Mutating a minibinder against bacterial initiation factor IF-1

The starting design was an 80-residue minibinder that laid two helices against bacterial translation initiation factor IF-1. All structures and outcomes here were computed rather than measured, so real binding may differ.

Target sequence: MKENTIVVDGEVMESLPNTLFKVKIVGSEKVILCYLSGKMRKNYIKILPGDKVNIELTKYDLDRGRIIYRR

Starting binder: HEEEGEEEERERERLEIMLVIIRMAIRSPGVMRQALKFIMDLVERSGKISARRMRRYRRRIRNGEDAKEVLKEMLEELEQ

The two are predicted to dock like this:
């Protein structure tokens, strides 16, 4: 069990400058600021509004989520 | 009228995200199993519930109380 992180489903709402994204947490109306994982950046994964993603959150920082997968 | 500070707005946003996560665990046994420890640590770090009260919540869970019911009580306290 990973004690420091959880993964939640998200839907991308908006692309922002500096490779940031506004992502809505599925099952809520809450939007969180997210950035791409290094792996996704290395593989040139493009994220567009409407995309379904997995977001990694840590207990140490709820200001930003990390997109780790595009569905 | 003075505007809220940026830090106060960020604190409010963090609280809201924390509440969303708690609600997800209450609704889903799979999320509960994955996230219970994460949630307890997150709420404690937030400072919104005293360390003494957090120890009681953790003890109730260790003693076999239904985690769903414990989290519902925590959620109600946080939504005050």

On the binder's first helix, Ile17, Val20, Ile21 and Met24 formed a nonpolar stripe. Nearby, Glu13 and Glu16 made salt bridges with target Lys30, and Arg14 with target Asp63. On the second helix, Phe38 nestled between target stretches Asn4 to Ile6 and Leu57 to Lys59, while binder Asp41, Leu42 and Arg45 gathered around target Lys59. Each variant was made from, and compared with, the best design so far, called the incumbent. Mutations always refer to the binder.

1. I17M and F38V changed an isoleucine touching target Lys30, Ile32 and Leu62, along with the nestled phenylalanine. With these mutations, the complex was predicted to be much less stable. Met17 reached further, but Val38 lost target Thr5, Leu57 and Thr58, suggesting that valine was too small to replace the ring.

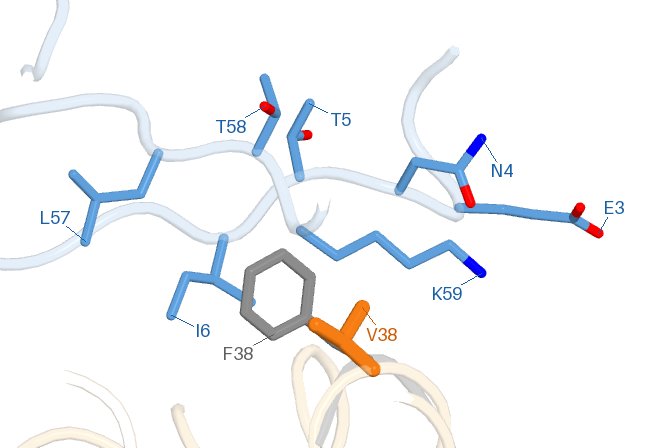
F38V, with the old side chain gray, the new one orange and target residues, including Ile6, Leu57 and Lys59, blue. The close-ups each come from a single predicted structure, whose polar contacts are dashed; the text counts only contacts that most of the models share.

2. V20I and R45L replaced a valine against target Ser28 and an arginine hydrogen-bonded to the backbone of target Lys59. Under this pair, modelled binding was better, and the variant became the incumbent. Ile20 added target Lys30, while Leu45 gave up the hydrogen bond but still lay against target Lys59 and Tyr60. Nonpolar packing at either site may have helped.

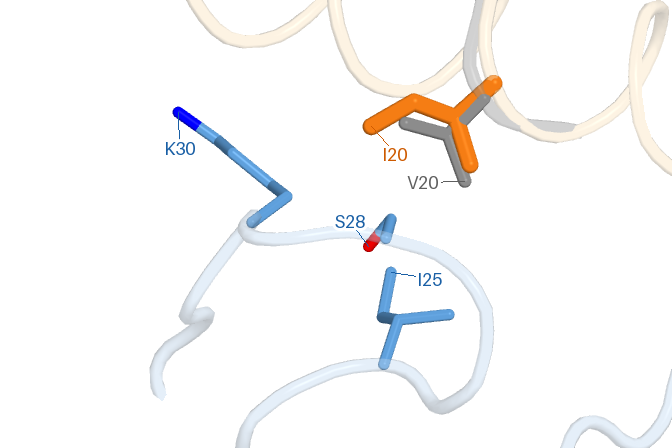
V20I beside target Ile25, Ser28 and Lys30.

3. M24W and F38W enlarged the methionine on target Val8 and the phenylalanine beside target Ile6. They greatly weakened predicted binding. Both tryptophans kept the old contacts, and Trp38 added target Leu62 and a hydrogen bond to the backbone of target Asn4, so the contacts did not explain the loss.

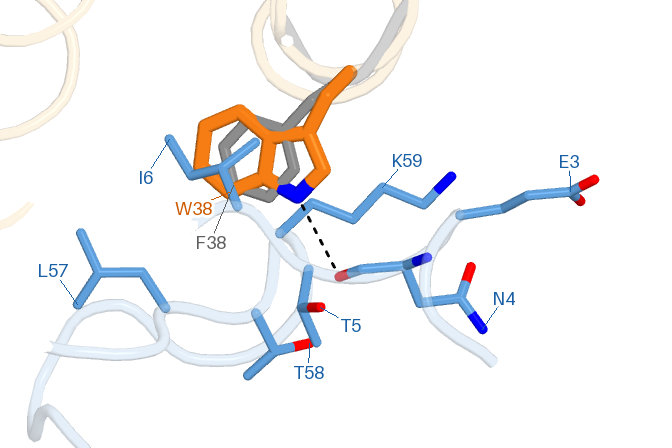
F38W among target Asn4, Ile6, Leu57 and Lys59.

4. E16D shortened the glutamate paired with target Lys30, and L42F enlarged the leucine on target Lys59 and Leu62. The resulting complex was expected to be less stable. Asp16 lost the salt bridge, probably for lack of reach, while Phe42 added bulk without finding new partners.

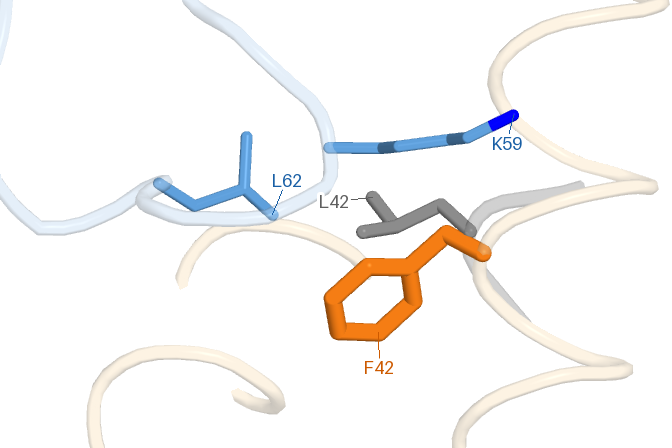
L42F beside target Lys59 and Leu62.

5. F38W and D41W altered the phenylalanine and aspartate that both touched target Lys59. Under these mutations, computed binding was far worse. The binder could not be placed reliably, leaving no contacts to interpret, though crowding and removal of the salt bridge were plausible causes.

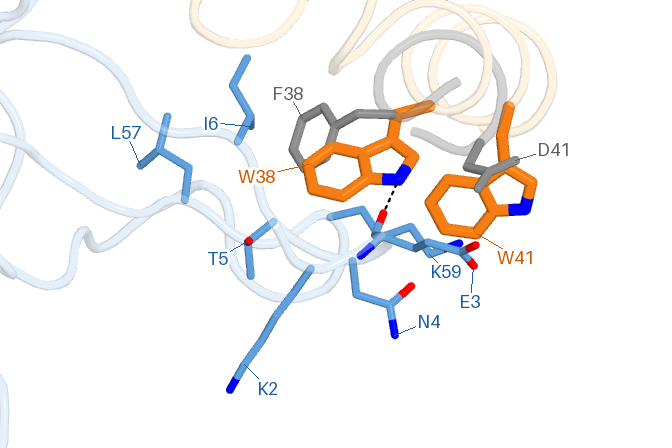
F38W and D41W with target Asn4, Ile6 and Lys59.

6. F38D and D41K put new charges at those same positions against target Lys59. They sharply weakened predicted binding, and again no trustworthy arrangement emerged. Aspartate probably suited the nonpolar patch poorly, and Lys41 may have repelled the target lysine.

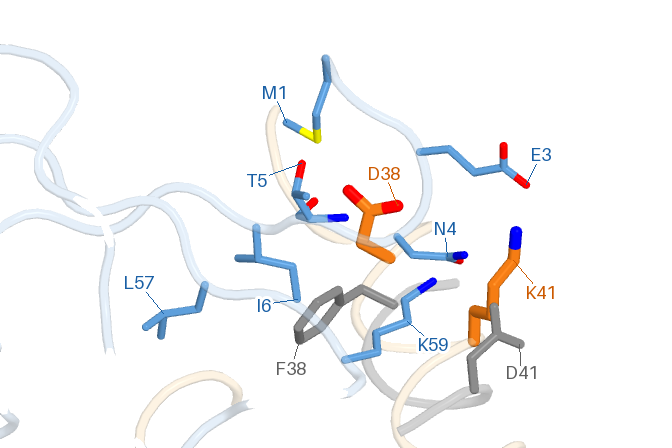
F38D and D41K with target Ile6, Leu57 and Lys59.

7. R10E and R27Y replaced arginines that only grazed target Asp63 and Gly27, respectively. With both, the modelled complex was less stable. Neither new residue held a contact, and binder Arg14 lost its salt bridge to target Asp63. An extra negative charge near that aspartate may have been unfavorable.

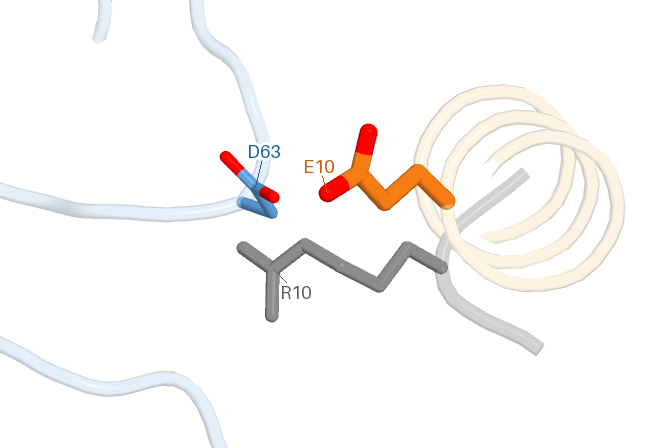
R10E with target Asp63.

8. R10Q and F38L changed the arginine near target Asp63 and the ring between target Ile6 and Leu57. Under this pair, predicted binding was much worse. Gln10 remained peripheral, while Leu38 lost target Leu57 and Thr58. Being hydrophobic was apparently not enough without phenylalanine's shape.

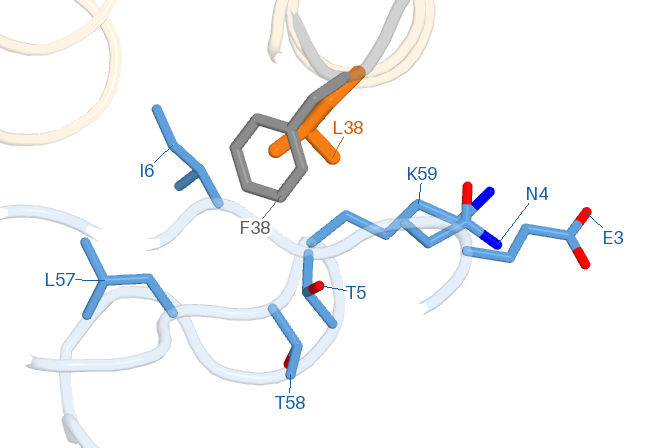
F38L among target Ile6, Leu57, Thr58 and Lys59.

9. I17M and L42F changed two residues that both rested on target Leu62. Together they greatly weakened computed binding. Met17 added target Ile25, Phe42 kept the leucine's partners, and binder Met24 left target Val8. The longer and bulkier side chains may have disturbed how the helices sat.

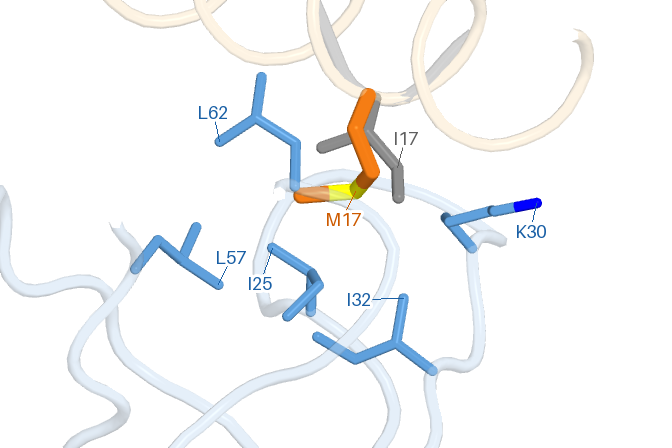
I17M among target Ile25, Lys30, Ile32 and Leu62.

10. I20A trimmed the isoleucine on target Ser28 and Lys30, while M32Q changed a residue with no lasting target contact. The complex was then predicted to be far less stable. Ala20 merely brushed target Ser28 and Gln32 stayed out of contact, pointing to lost packing at position 20, although an effect of Gln32 on the fold remained possible.

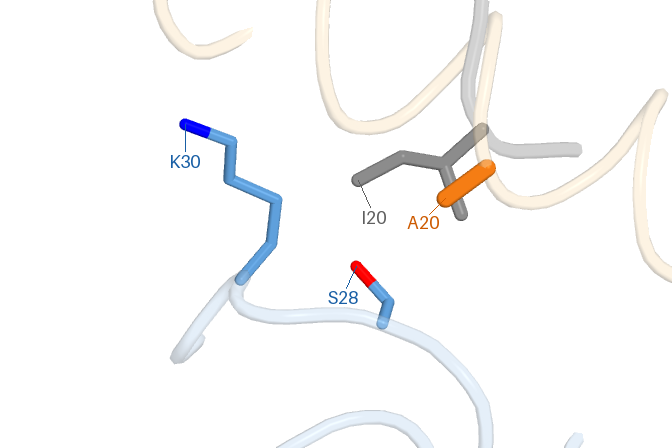
I20A beside target Ser28 and Lys30.

11. A35R replaced an alanine grazing target Ile6, and D41E lengthened the aspartate paired with target Lys59. Under these mutations, modelled binding was essentially unaffected, and the incumbent stayed. Arg35 met target Met1 and Ile6 and hydrogen-bonded to the backbone of target Thr5. Glu41 kept the salt bridge, suggesting that either acid could serve.

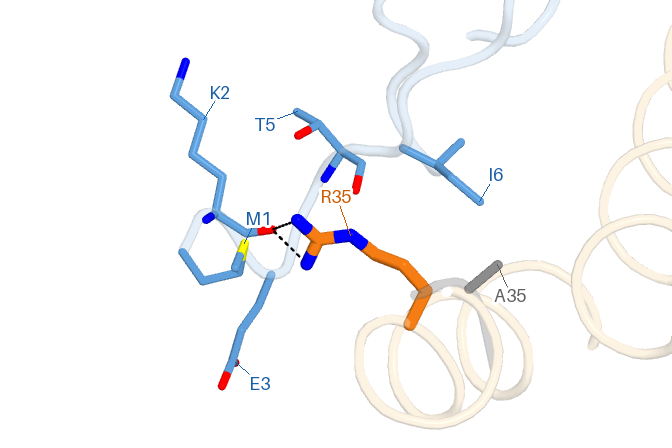
A35R near target Met1, Thr5 and Ile6.

12. R10N and I20H changed the arginine skimming target Asp63 and the isoleucine on target Ser28 and Lys30. They weakened predicted binding. Asn10 stayed marginal, while His20 traded target Lys30 for Ile25 and Gly27, and binder Glu16 lost its salt bridge. A polar ring perhaps fitted this loop less well than isoleucine.

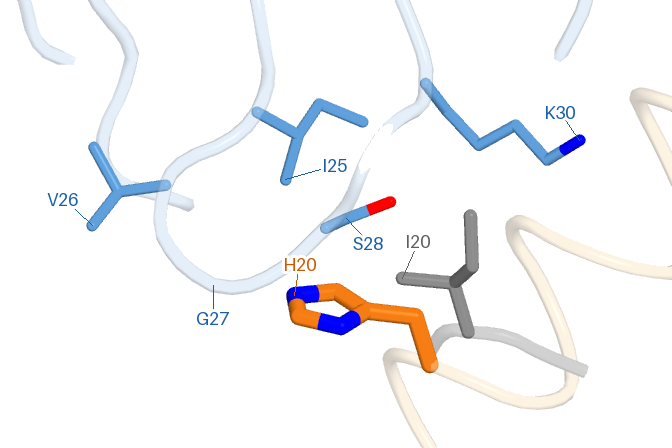
I20H beside target Ile25, Gly27, Ser28 and Lys30.

13. R10K and E13Y replaced the arginine near target Asp63 and a glutamate resting on target Lys30. With both, the complex was expected to be less stable. Lys10 held no contact, but Tyr13 added target Ile32 and Asp63, hydrogen-bonding to the latter's backbone. These contacts offered no clear reason for the decline.

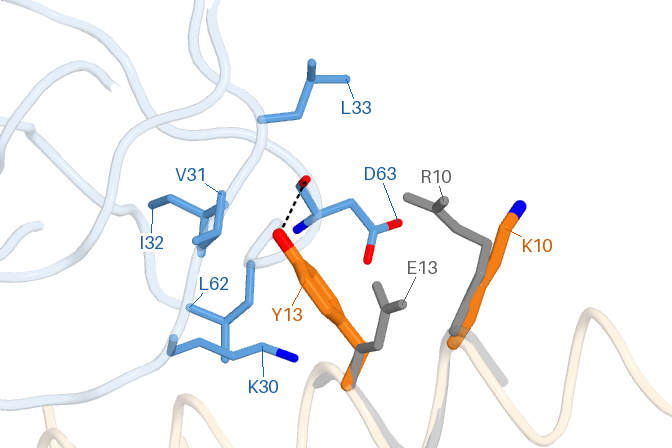
E13Y and R10K with target Lys30, Ile32 and Asp63.

14. E16Y and I17M altered the glutamate and isoleucine that both engaged target Lys30. Under this pair, computed binding was worse. Tyr16 leaned on that lysine without a salt bridge, and Met17 left it for target Ile25 and Leu57. A looser hold on the lysine was one possible cause.

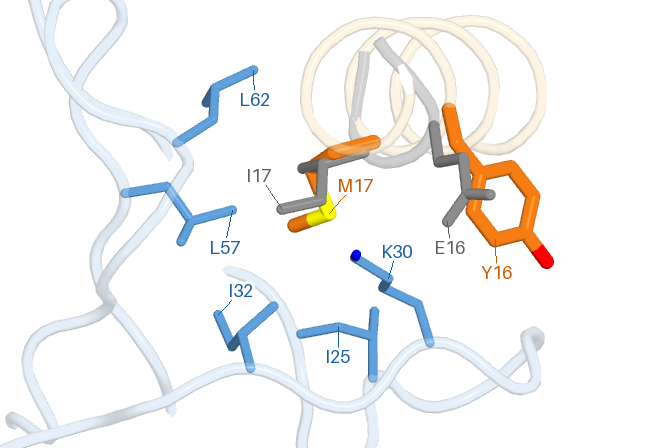
I17M and E16Y with target Ile25, Lys30 and Leu57.

15. Q34A and A35V changed a glutamine without a steady partner and the alanine grazing target Ile6. They left predicted binding about unchanged and were not kept. Val35 touched target Met1 and Ala34 brushed it, suggesting that contact with the chain's tip was worth little.

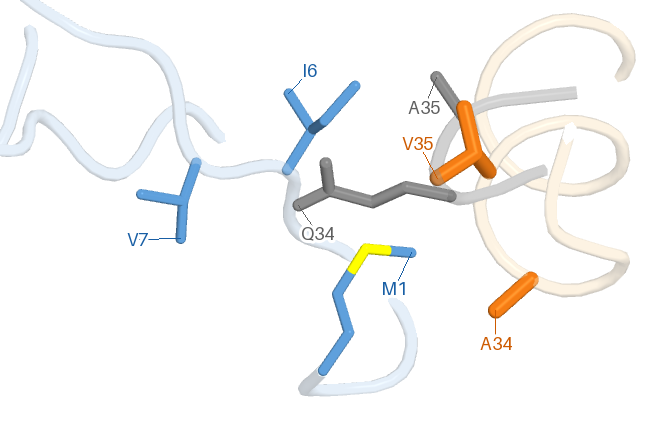
A35V and Q34A near target Met1, Ile6 and Val7.

16. Q34K replaced that unengaged glutamine, and L42A shortened the leucine on target Lys59 and Leu62. With these mutations, the modelled complex was more stable, making this variant the incumbent. Lys34 had no firm contact and Ala42 only skimmed the old partners, but binder Glu13 and Arg14 settled against target Asp63 and Leu62, respectively. Less bulk may have let that loop sit closer to the first helix.

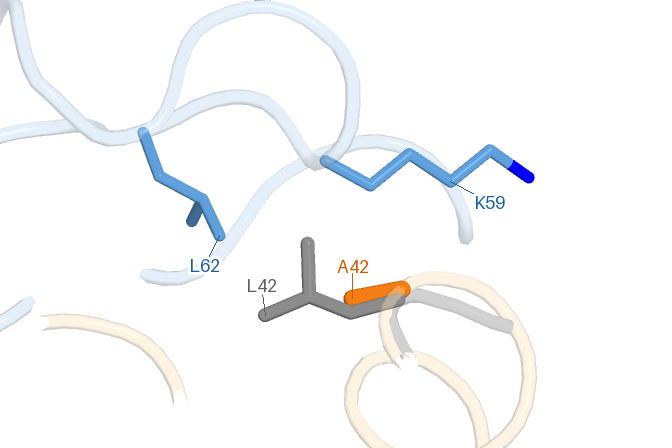
L42A beside target Lys59 and Leu62.

17. I17V shortened the isoleucine on target Lys30, Ile32, Leu62 and Asp63, while I21L reshaped one that grazed target Ile6, Leu57 and Leu62. Under this pair, predicted binding was better, and both were kept. Val17 touched target Ile25, Lys30 and Leu62, Leu21 rested firmly on target Ile6, and binder Arg10 met target Asp63 and Arg64. Redistributing bulk along the helix probably improved its fit.

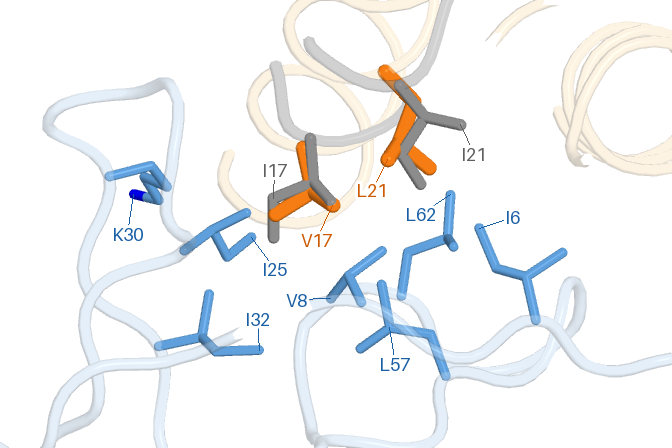
I17V and I21L among target Ile6, Ile25, Lys30 and Leu62.

18. K34D reversed the charge of a lysine in fleeting contact with target Ile6 and Val7, and A42L restored leucine where alanine skimmed target Lys59 and Leu62. They greatly weakened computed binding. Asp34 touched target Met1 and Leu42 regained its packing, while binder Phe38 lost target Leu57. This fitted a preference for a small residue at 42, though the charge at 34 could also have mattered.

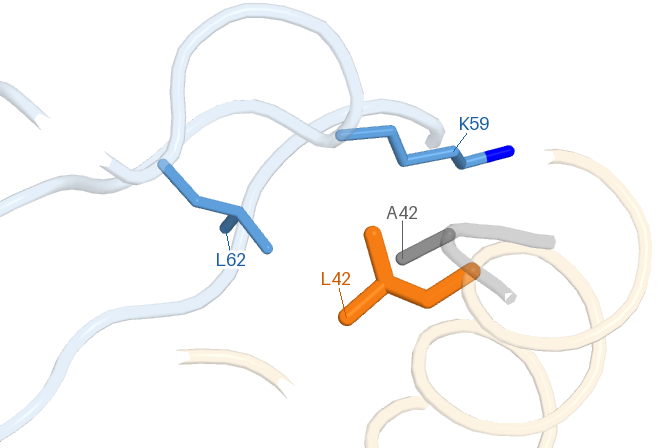
A42L beside target Lys59 and Leu62.

The best design was variant 17, carrying I17V, V20I, I21L, Q34K, L42A and R45L. It was predicted to bind far better than the start, with a confidently modelled interface.

Final binder: HEEEGEEEERERERLEVMLILIRMAIRSPGVMRKALKFIMDAVELSGKISARRMRRYRRRIRNGEDAKEVLKEMLEELEQ

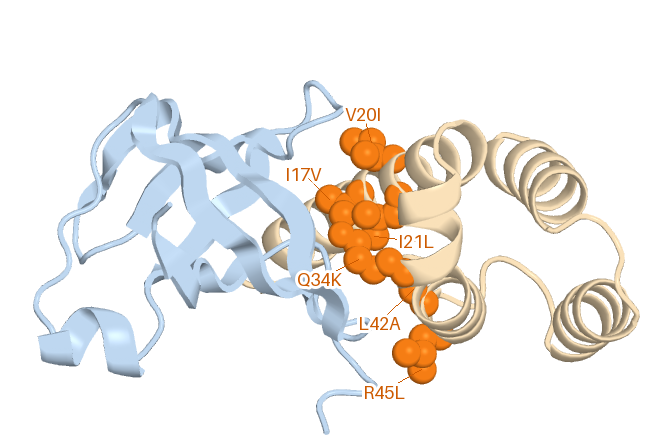
The final complex, with the target pale blue, the binder pale orange and side chains that differ from the start as orange spheres.

Because mutations came in pairs, the preferences at single positions remained inferences. On the binder's second helix, the predictions favored phenylalanine at 38, between target Ile6 and Leu57, and an acid at 41 to pair with target Lys59. They also favored a small residue at 42 together with lysine at 34, and leucine at 45 against target Lys59 and Tyr60.

On the first helix, they favored branched nonpolar side chains: Val17 against target Ile25 and Leu62, Ile20 against target Ser28 and Lys30, and Leu21 against target Ile6. Complementary charges framed this stripe, with Glu16 meeting target Lys30, and Arg10 and Arg14 meeting the target loop bearing Asp61 and Asp63.

The predictions went against every variant that replaced binder Phe38, Arg10 or Glu16, or that put methionine at 17, alanine or histidine at 20, or more bulk at 42. Overall, they seemed to reward side chains sized to the available space more than those that simply touched more of the target.